Target, an amidohydrolase-related domain-containing protein from unclassified Candidatus Rokubacteria: MHRHGMVRVVDYPADTTLAAASIVFGGIADRFPGLIVVLAHGGGFYSHRAGRLERPYTLQPPPKPAHSALDRLRWFHYDTITHLPRALRYLVDLVGAERIVRGSDAPFDIGDLTPVESVREAGLGEANERAILDTNPACLFALSARQ

Starting minibinder, 94 residues: RRRTSFAIVIHRDEEDGEPQVDVRPPADEDERGRRPARALRREIRRVRRRHPDDSFARLVQRLIELIARLVSLEEDPNVRVVVIIAGFRLRRRR

Backbone model:
Amino acid sequence: MHRHGMVRVVDYPADTTLAAASIVFGGIADRFPGLIVVLAHGGGFYSHRAGRLERPYTLQPPPKPAHSALDRLRWFHYDTITHLPRALRYLVDLVGAERIVRGSDAPFDIGDLTPVESVREAGLGEANERAILDTNPACLFALSARQ
Amino acid sequence: RRRTSFAIVIHRDEEDGEPQVDVRPPADEDERGRRPARALRREIRRVRRRHPDDSFARLVQRLIELIARLVSLEEDPNVRVVVIIAGFRLRRRR
Repeated sequence: MHRHGMVRVVDYPADTTLAAASIVFGGIADRFPGLIVVLAHGGGFYSHRAGRLERPYTLQPPPKPAHSALDRLRWFHYDTITHLPRALRYLVDLVGAERIVRGSDAPFDIGDLTPVESVREAGLGEANERAILDTNPACLFALSARQ
Repeated sequence: RRRTSFAIVIHRDEEDGEPQVDVRPPADEDERGRRPARALRREIRRVRRRHPDDSFARLVQRLIELIARLVSLEEDPNVRVVVIIAGFRLRRRR
């Protein structure tokens, strides 16, 4: 059976989603609310699935994390590597532009060769584009870049 | 005002899909960044040796817990740690 395209496209984003959910359900966001975590590839499937978890979370008896996966959507940061402009626009609508950073070649190699073009294709408006492309990366990564 | 960032990238190796962790110290030459990065790499290697068969999600959970504890002990307000969970990394030098 030939699975290599499926592994990167399906399995790895699913692993990212499971890792993010584990961080929330393991109580890490509760214990370390200031920790900065970026989910690459637009968060995998996490933003899409977080709402699905509300009902089970509501029904779960204590002990459980103080906040649900949906409540913690804006605790994470997300990159822009969604490969579909409408998916990036959906992510912006859901988590807010202030939680989104362009995929970057420096100082981190997280894999969008045309990140400026990808963000502009989503039609997010000038303020959101500036935040995602410039303000948020500078703030989040505290870049000591030249000049 | 100088702020120093570490990036800790938890990802999969391009060739065999094995979980990998890269610690990227700040680009400047300030020793304040280099020493914590070396200590963190040591602790990450220790976790990896103790749990060689962990799934990606379990590895992430262990490493996030380790990193969060180490960050909570960091007293320099100009040091920042960013954890990146990148299910796949596009480029790695041999």

The site combines a hydrophobic helical surface on the target (A19, I23, I28), charged neighbors (D15, R31) and an exposed strand running from I36 to L39. The binder lays its second helix against that surface and pairs its third strand with the target's strand. All structures here are models, and every outcome is a prediction drawn from them, not a measurement.

## Mutant 1: R3I, I64M, L90F

Binder I64 rests on the target's I23 and I28, R3 grazes target A142 and S144, and L90 has no steady partner. Binding is predicted to stay about the same. M64 keeps both contacts and adds target L35, suggesting room for a flexible hydrophobic chain. I3 settles on target A142, while F90 hardly engages. The starting design remains the parent sequence.

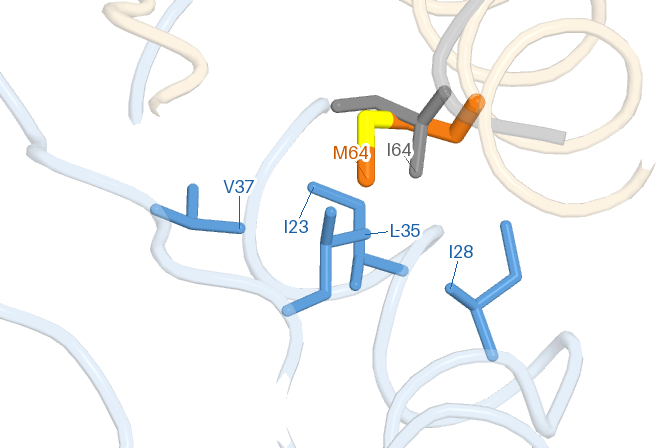
I64M beside target I23, I28, L35 and V37, with the old side chain gray, the new one orange and target residues blue. These views use one predicted model apiece and draw its polar contacts as dashes; only those that persist from model to model count as bonds in the text.

## Mutant 2: A7I, R58E, Q61V

A7 sits against the target's F108, Q61 brushes target S22, G26 and I28, and R58 has no lasting contact. This mutant is predicted to bind more tightly and becomes the parent sequence. I7 now meets target P107 and F141, V61 rests on target S22, and E58 stays clear. Added nonpolar packing is a plausible reason, though no single mutation can take the credit.

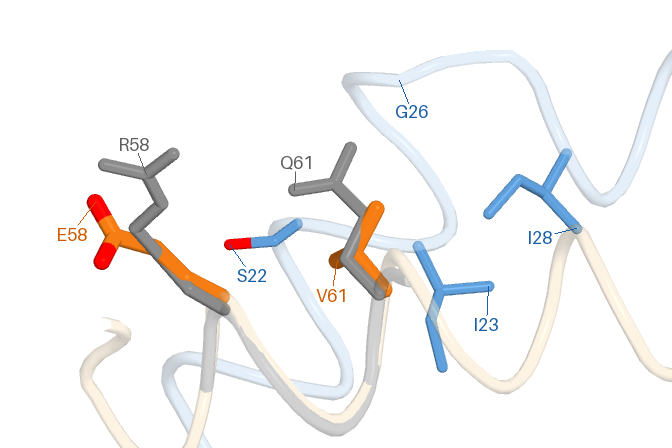
Q61V and R58E, with target S22, I23, G26 and I28.

## Mutant 3: R24K, A68S, R69Y

R24 leans on the target's F108. A68 touches target F32 and L35, and R69 skims F32. The computed effect is neutral, so the parent sequence stays. K24 moves to target P107, S68 holds only F32, and Y69 remains peripheral. A small polar side chain seems acceptable at 68.

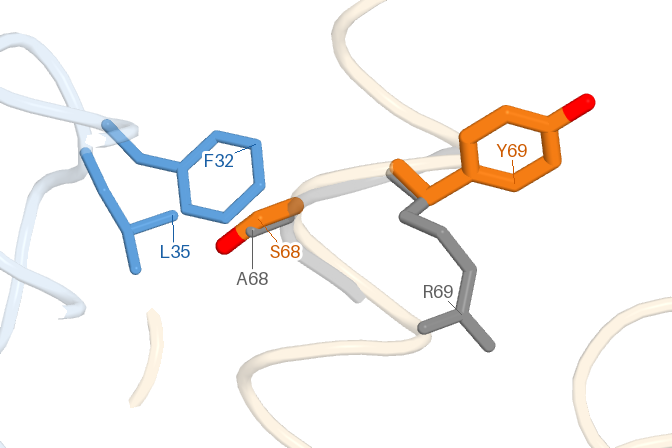
A68S and R69Y, with target F32 and L35.

## Mutant 4: R24Q, E65L, G87P

R24 lies against the target's F108, E65 touches target I28 and forms a salt bridge with R31, and G87 only grazes target Y12 and T16. The combination is computed to be favorable, and all three mutations enter the parent sequence.

The binder shifts. P87 nestles against target Y12, A40 and H41, L65 covers target F32, and Q24 disengages. Binder V60, V61 and I64 gain hydrophobic partners, while S5 and I7 lose contacts. Broader packing, perhaps with a loop stiffened by proline, may outweigh the lost salt bridge.

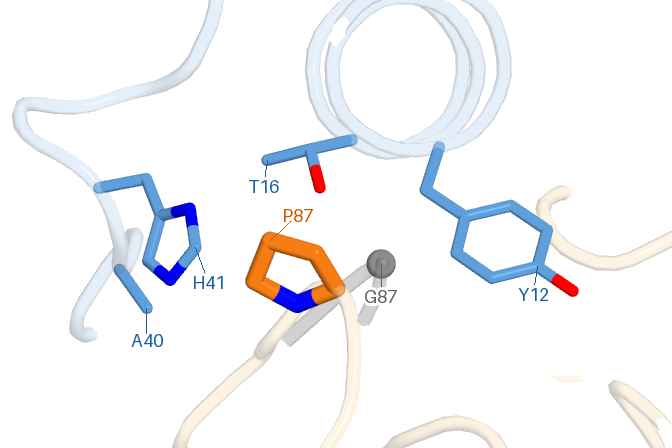
G87P, with target Y12, T16, A40 and H41.

## Mutant 5: D53G, V81Y, A86K

V81 touches the target's L35 and makes a backbone hydrogen bond with I36. A86 brushes target A40, and D53 has no steady partner. Predicted binding is essentially unchanged, and the mutations are dropped. The binder moves, and K86 forms a salt bridge with target D105, but Y81 loses valine's packing and hydrogen bond. G53 stays uninvolved. The gain and loss may cancel.

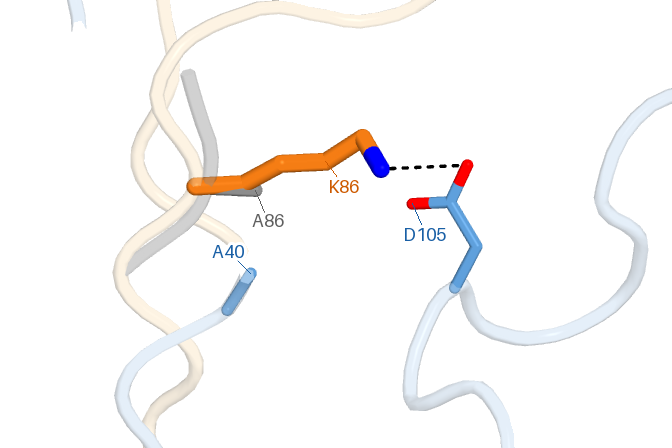
A86K, with target A40 and D105.

## Mutant 6: L70V, V81Y, A86K

The same mutations at V81, beside target L35 and I36, and A86, near target A40, now accompany one at L70, which has no stable contact. The set is expected neither to help nor to hurt, leaving the parent sequence in place. Again K86 pairs with target D105 and Y81 pulls away, consistent with the same trade.

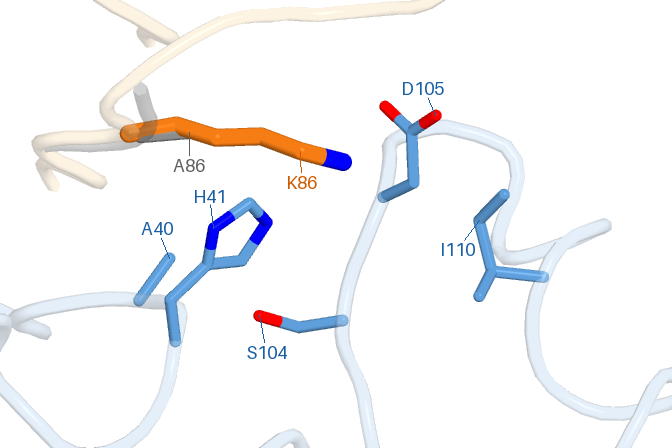
A86K, with target A40, H41, S104, D105 and I110.

## Mutant 7: T4P, I84V, A86K

I84 lies on the target's V38 and F141, A86 skims target A40, and T4 has no regular partner. This mutant is predicted to bind about as well as the parent sequence, which stays. V84 keeps both contacts, and P4 grazes target L140. In a shifted pose, K86 touches A40 without the salt bridge, so that pairing appears to depend on context.

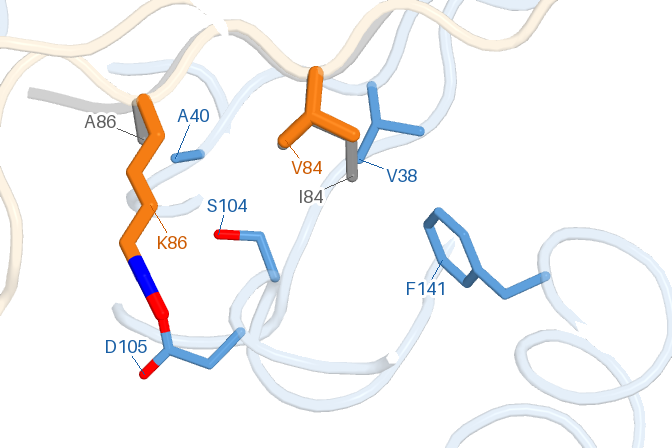
I84V and A86K, with target V38, A40, S104, D105 and F141.

## Mutant 8: A27F, L73Y, I85W

I85 sits on the target's V37 and L39, with backbone hydrogen bonds to V38 and A40. L73 touches target F32 and L35, and A27 brushes target L143. Together the mutations are expected to hurt badly, and none is kept.

W85 retains the backbone bonds but swaps its side-chain partners for target T16 and A19, while binder A57 loses A19. Y73 trades its packing on L35 for hydrogen bonds to the target backbone, and F27 finds no partner. Tryptophan may be too bulky here, though it is not tested alone.

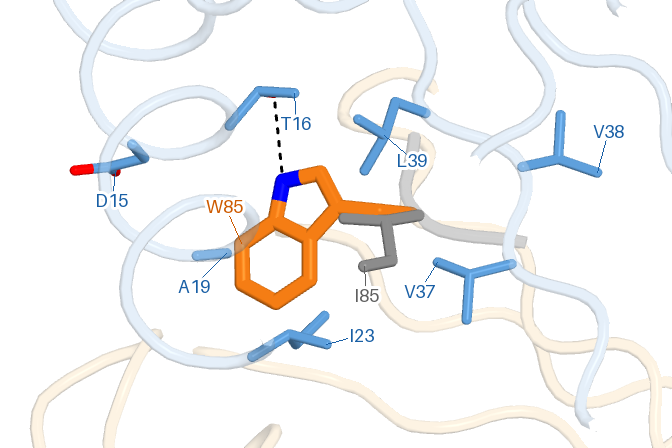
I85W, with target T16, A19, V37, L39 and their neighbors.

## Mutant 9: L65K, R80K, I84V

L65 covers the target's F32, and I84 touches target V38 and F141. R80 rests on target I36 and L140 and hydrogen-bonds to the backbone of C139 and L140. The result is computed to be neutral, so nothing carries forward. K80 reproduces arginine's contacts, as suits another long, positive side chain. K65 turns to target I28 and V84 keeps only V38, apparently at little cost.

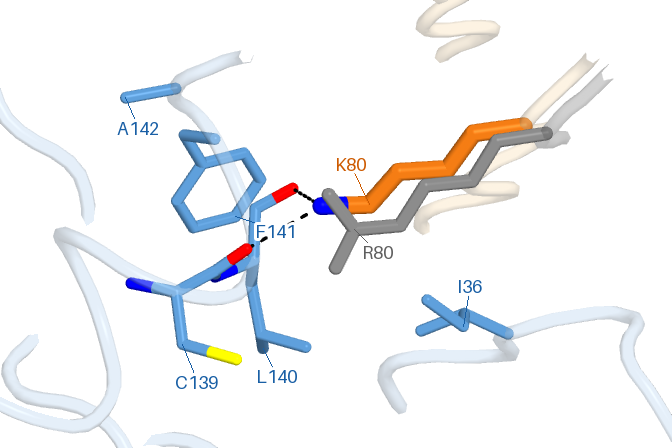
R80K, with target I36, C139, L140, F141 and A142.

## Mutant 10: E74P, V82R, P87A

E74 touches the target's F32 and forms a salt bridge with R31. V82 rests on target I36, and P87 on target Y12, A40 and H41. Much weaker binding is predicted, and the parent sequence stands. P74 loses the salt bridge, and A87 retains only Y12. R82 hydrogen-bonds to target L140, but binder R80 loses its hold on target I36 and C139, perhaps because the arginines compete. Any of these losses could contribute.

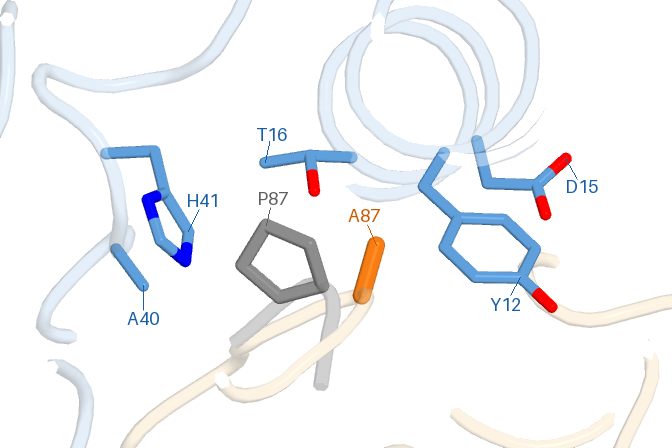
P87A, with target Y12, D15, T16, A40 and H41.

## Mutant 11: R12L, E14H, V83E

Binder R12 lies on the target's Y12 and forms a salt bridge with D15. E14 makes a backbone hydrogen bond to target R8, and V83 pairs with the backbone of target I36 and V38. This set is computed to be strongly unfavorable and is discarded. L12 loses the salt bridge and H14 the hydrogen bond. E83 stays paired but presses a charge against the target's hydrophobic L35 and V37, which is probably costly too.

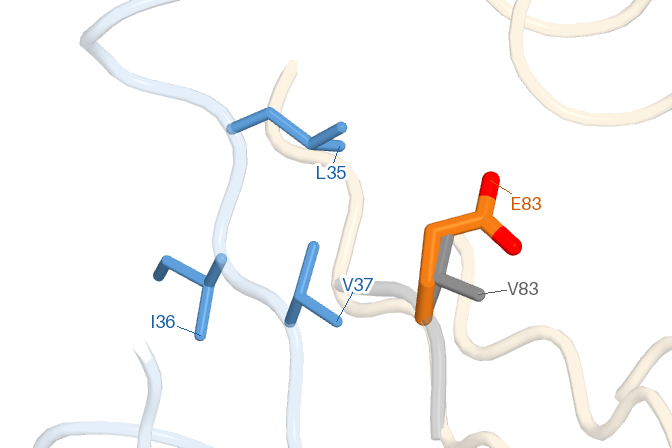
V83E, with target L35, I36 and V37.

## Mutant 12: L73H, V81A, V83T

L73 touches the target's F32 and L35, V81 meets target L35 and I36, and V83 pairs with the target strand. Little change in binding is predicted, and the parent sequence is retained. T83 preserves the pairing, probably because threonine is uncharged and shaped like valine. H73 and A81 largely let go, so the original contacts there seem dispensable in this combination.

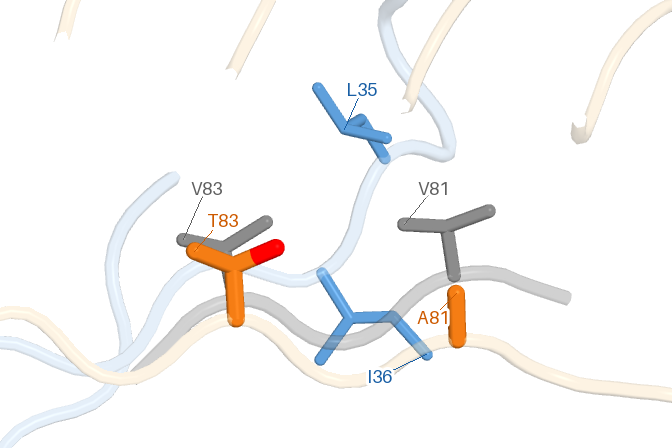
V83T and V81A, with target L35 and I36.

## Mutant 13: E14D, L73I, V81M

E14 bonds through its backbone to the target's R8, L73 touches target F32 and L35, and V81 contacts target L35 and I36. These mutations are expected to hurt and are not adopted. I73 and M81 keep the old contacts, D14 switches its bond to target Y12, and binder E74 loses packing on target R31. Such modest changes do not clearly explain the result.

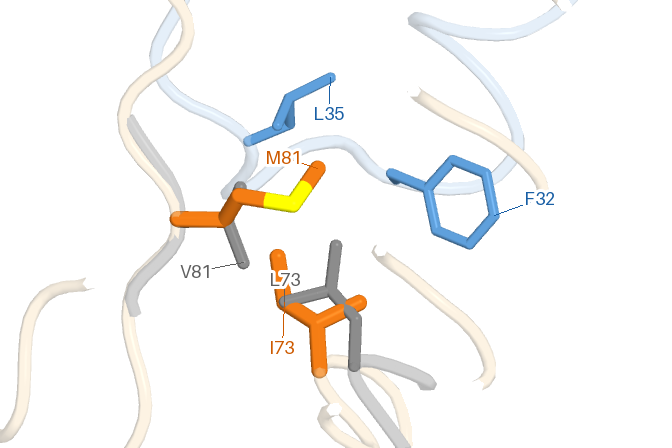
L73I and V81M, with target F32 and L35.

## Mutant 14: A57V, I64Y, A68I

Along the binder's helix, A57 touches target L18 and A19, I64 touches target I23, I28 and L35, and A68 touches target F32. The mutant is predicted to bind far more weakly, so the parent sequence holds. Y64 and I68 keep their partners, but V57 loses A19, and binder V60, V61 and L65 each lose a contact. Three larger side chains probably keep the helix from seating closely.

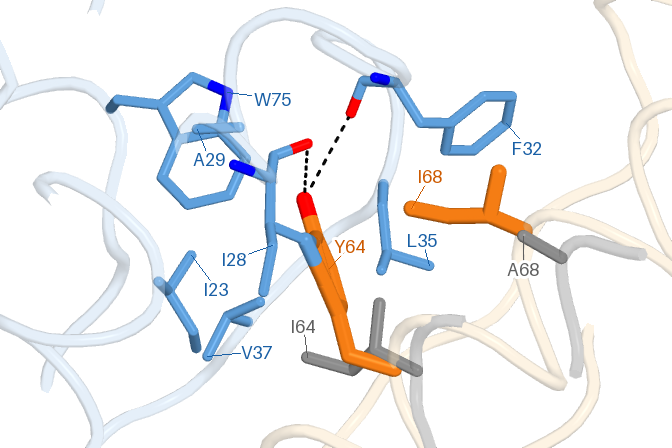
I64Y and A68I, with target I23, I28, F32, L35 and their neighbors.

## Mutant 15: E14R, I84V, F88S

F88 contacts the target's R8, Y12, H41 and I110. E14 bonds to target R8, and I84 rests on target V38 and F141. The computed outcome is roughly even, and the parent sequence stays. S88 keeps Y12 and hydrogen-bonds to H41, R14 bonds through its backbone to Y12, and V84 adds target F108. These new contacts may offset the missing aromatic ring.

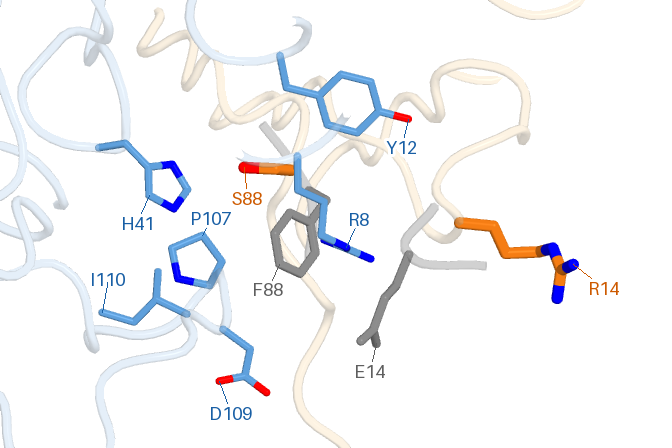
F88S and E14R, with target R8, Y12, H41, I110 and their neighbors.

## Mutant 16: A27V, V60A, V81I

V60 sits on the target's A19 and I23, V81 meets target L35 and I36, and A27 grazes target L143. The trio is computed to be unfavorable and is set aside. A60 barely reaches A19, I81 loses its packing and backbone bond, and V27 stays marginal. Binder L65 and L73 also leave target F32. Since other mutants tolerate lost contacts at 81, thinner packing at 60 is a plausible contributor.

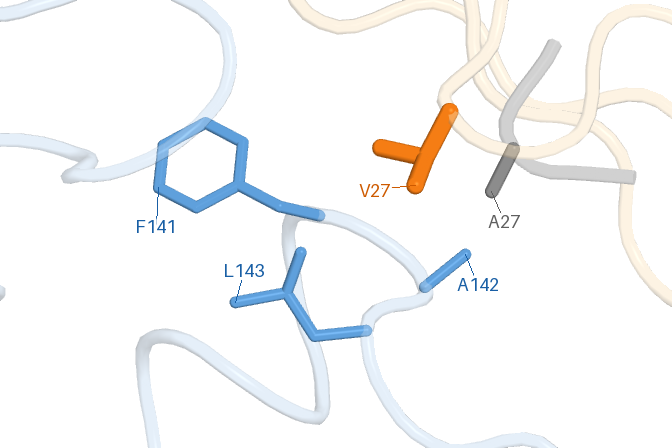
A27V, with target F141, A142 and L143.

## What this target wants

The best design overall is mutant 4, which carries A7I, R24Q, R58E, Q61V, E65L and G87P: RRRTSFIIVIHRDEEDGEPQVDVQPPADEDERGRRPARALRREIRRVRRRHPDDSFAELVVRLILLIARLVSLEEDPNVRVVVIIAPFRLRRRR

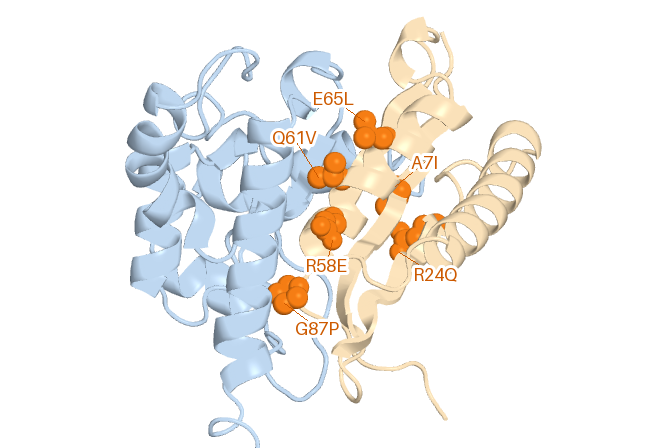
The whole final complex, with the target pale blue, the binder pale orange and side chains that differ from the start as orange spheres.

The predictions favor a closely fitted helix and a paired strand, though grouped mutations leave individual preferences uncertain. On the binder's helix, they favor small residues at 57 and 68 and aliphatic ones at 60, 61 and 64, covering the target from L18 to L35. On the strand, they favor valine or threonine at 83, isoleucine or valine at 84, and isoleucine at 85, with backbone bonds to target I36, V38 and A40.

Around this core, the favored design places binder P87 against target Y12, A40 and H41, and I7 against target F141. Binder R12 and E74 form salt bridges with target D15 and R31, while arginine or lysine at 80 reaches the backbone of target C139 and L140.

The models argue against enlarging several helix residues at once, and they cast doubt on shrinking V60, tryptophan at 85, charges at 82 or 83, and removing P87 or either salt bridge.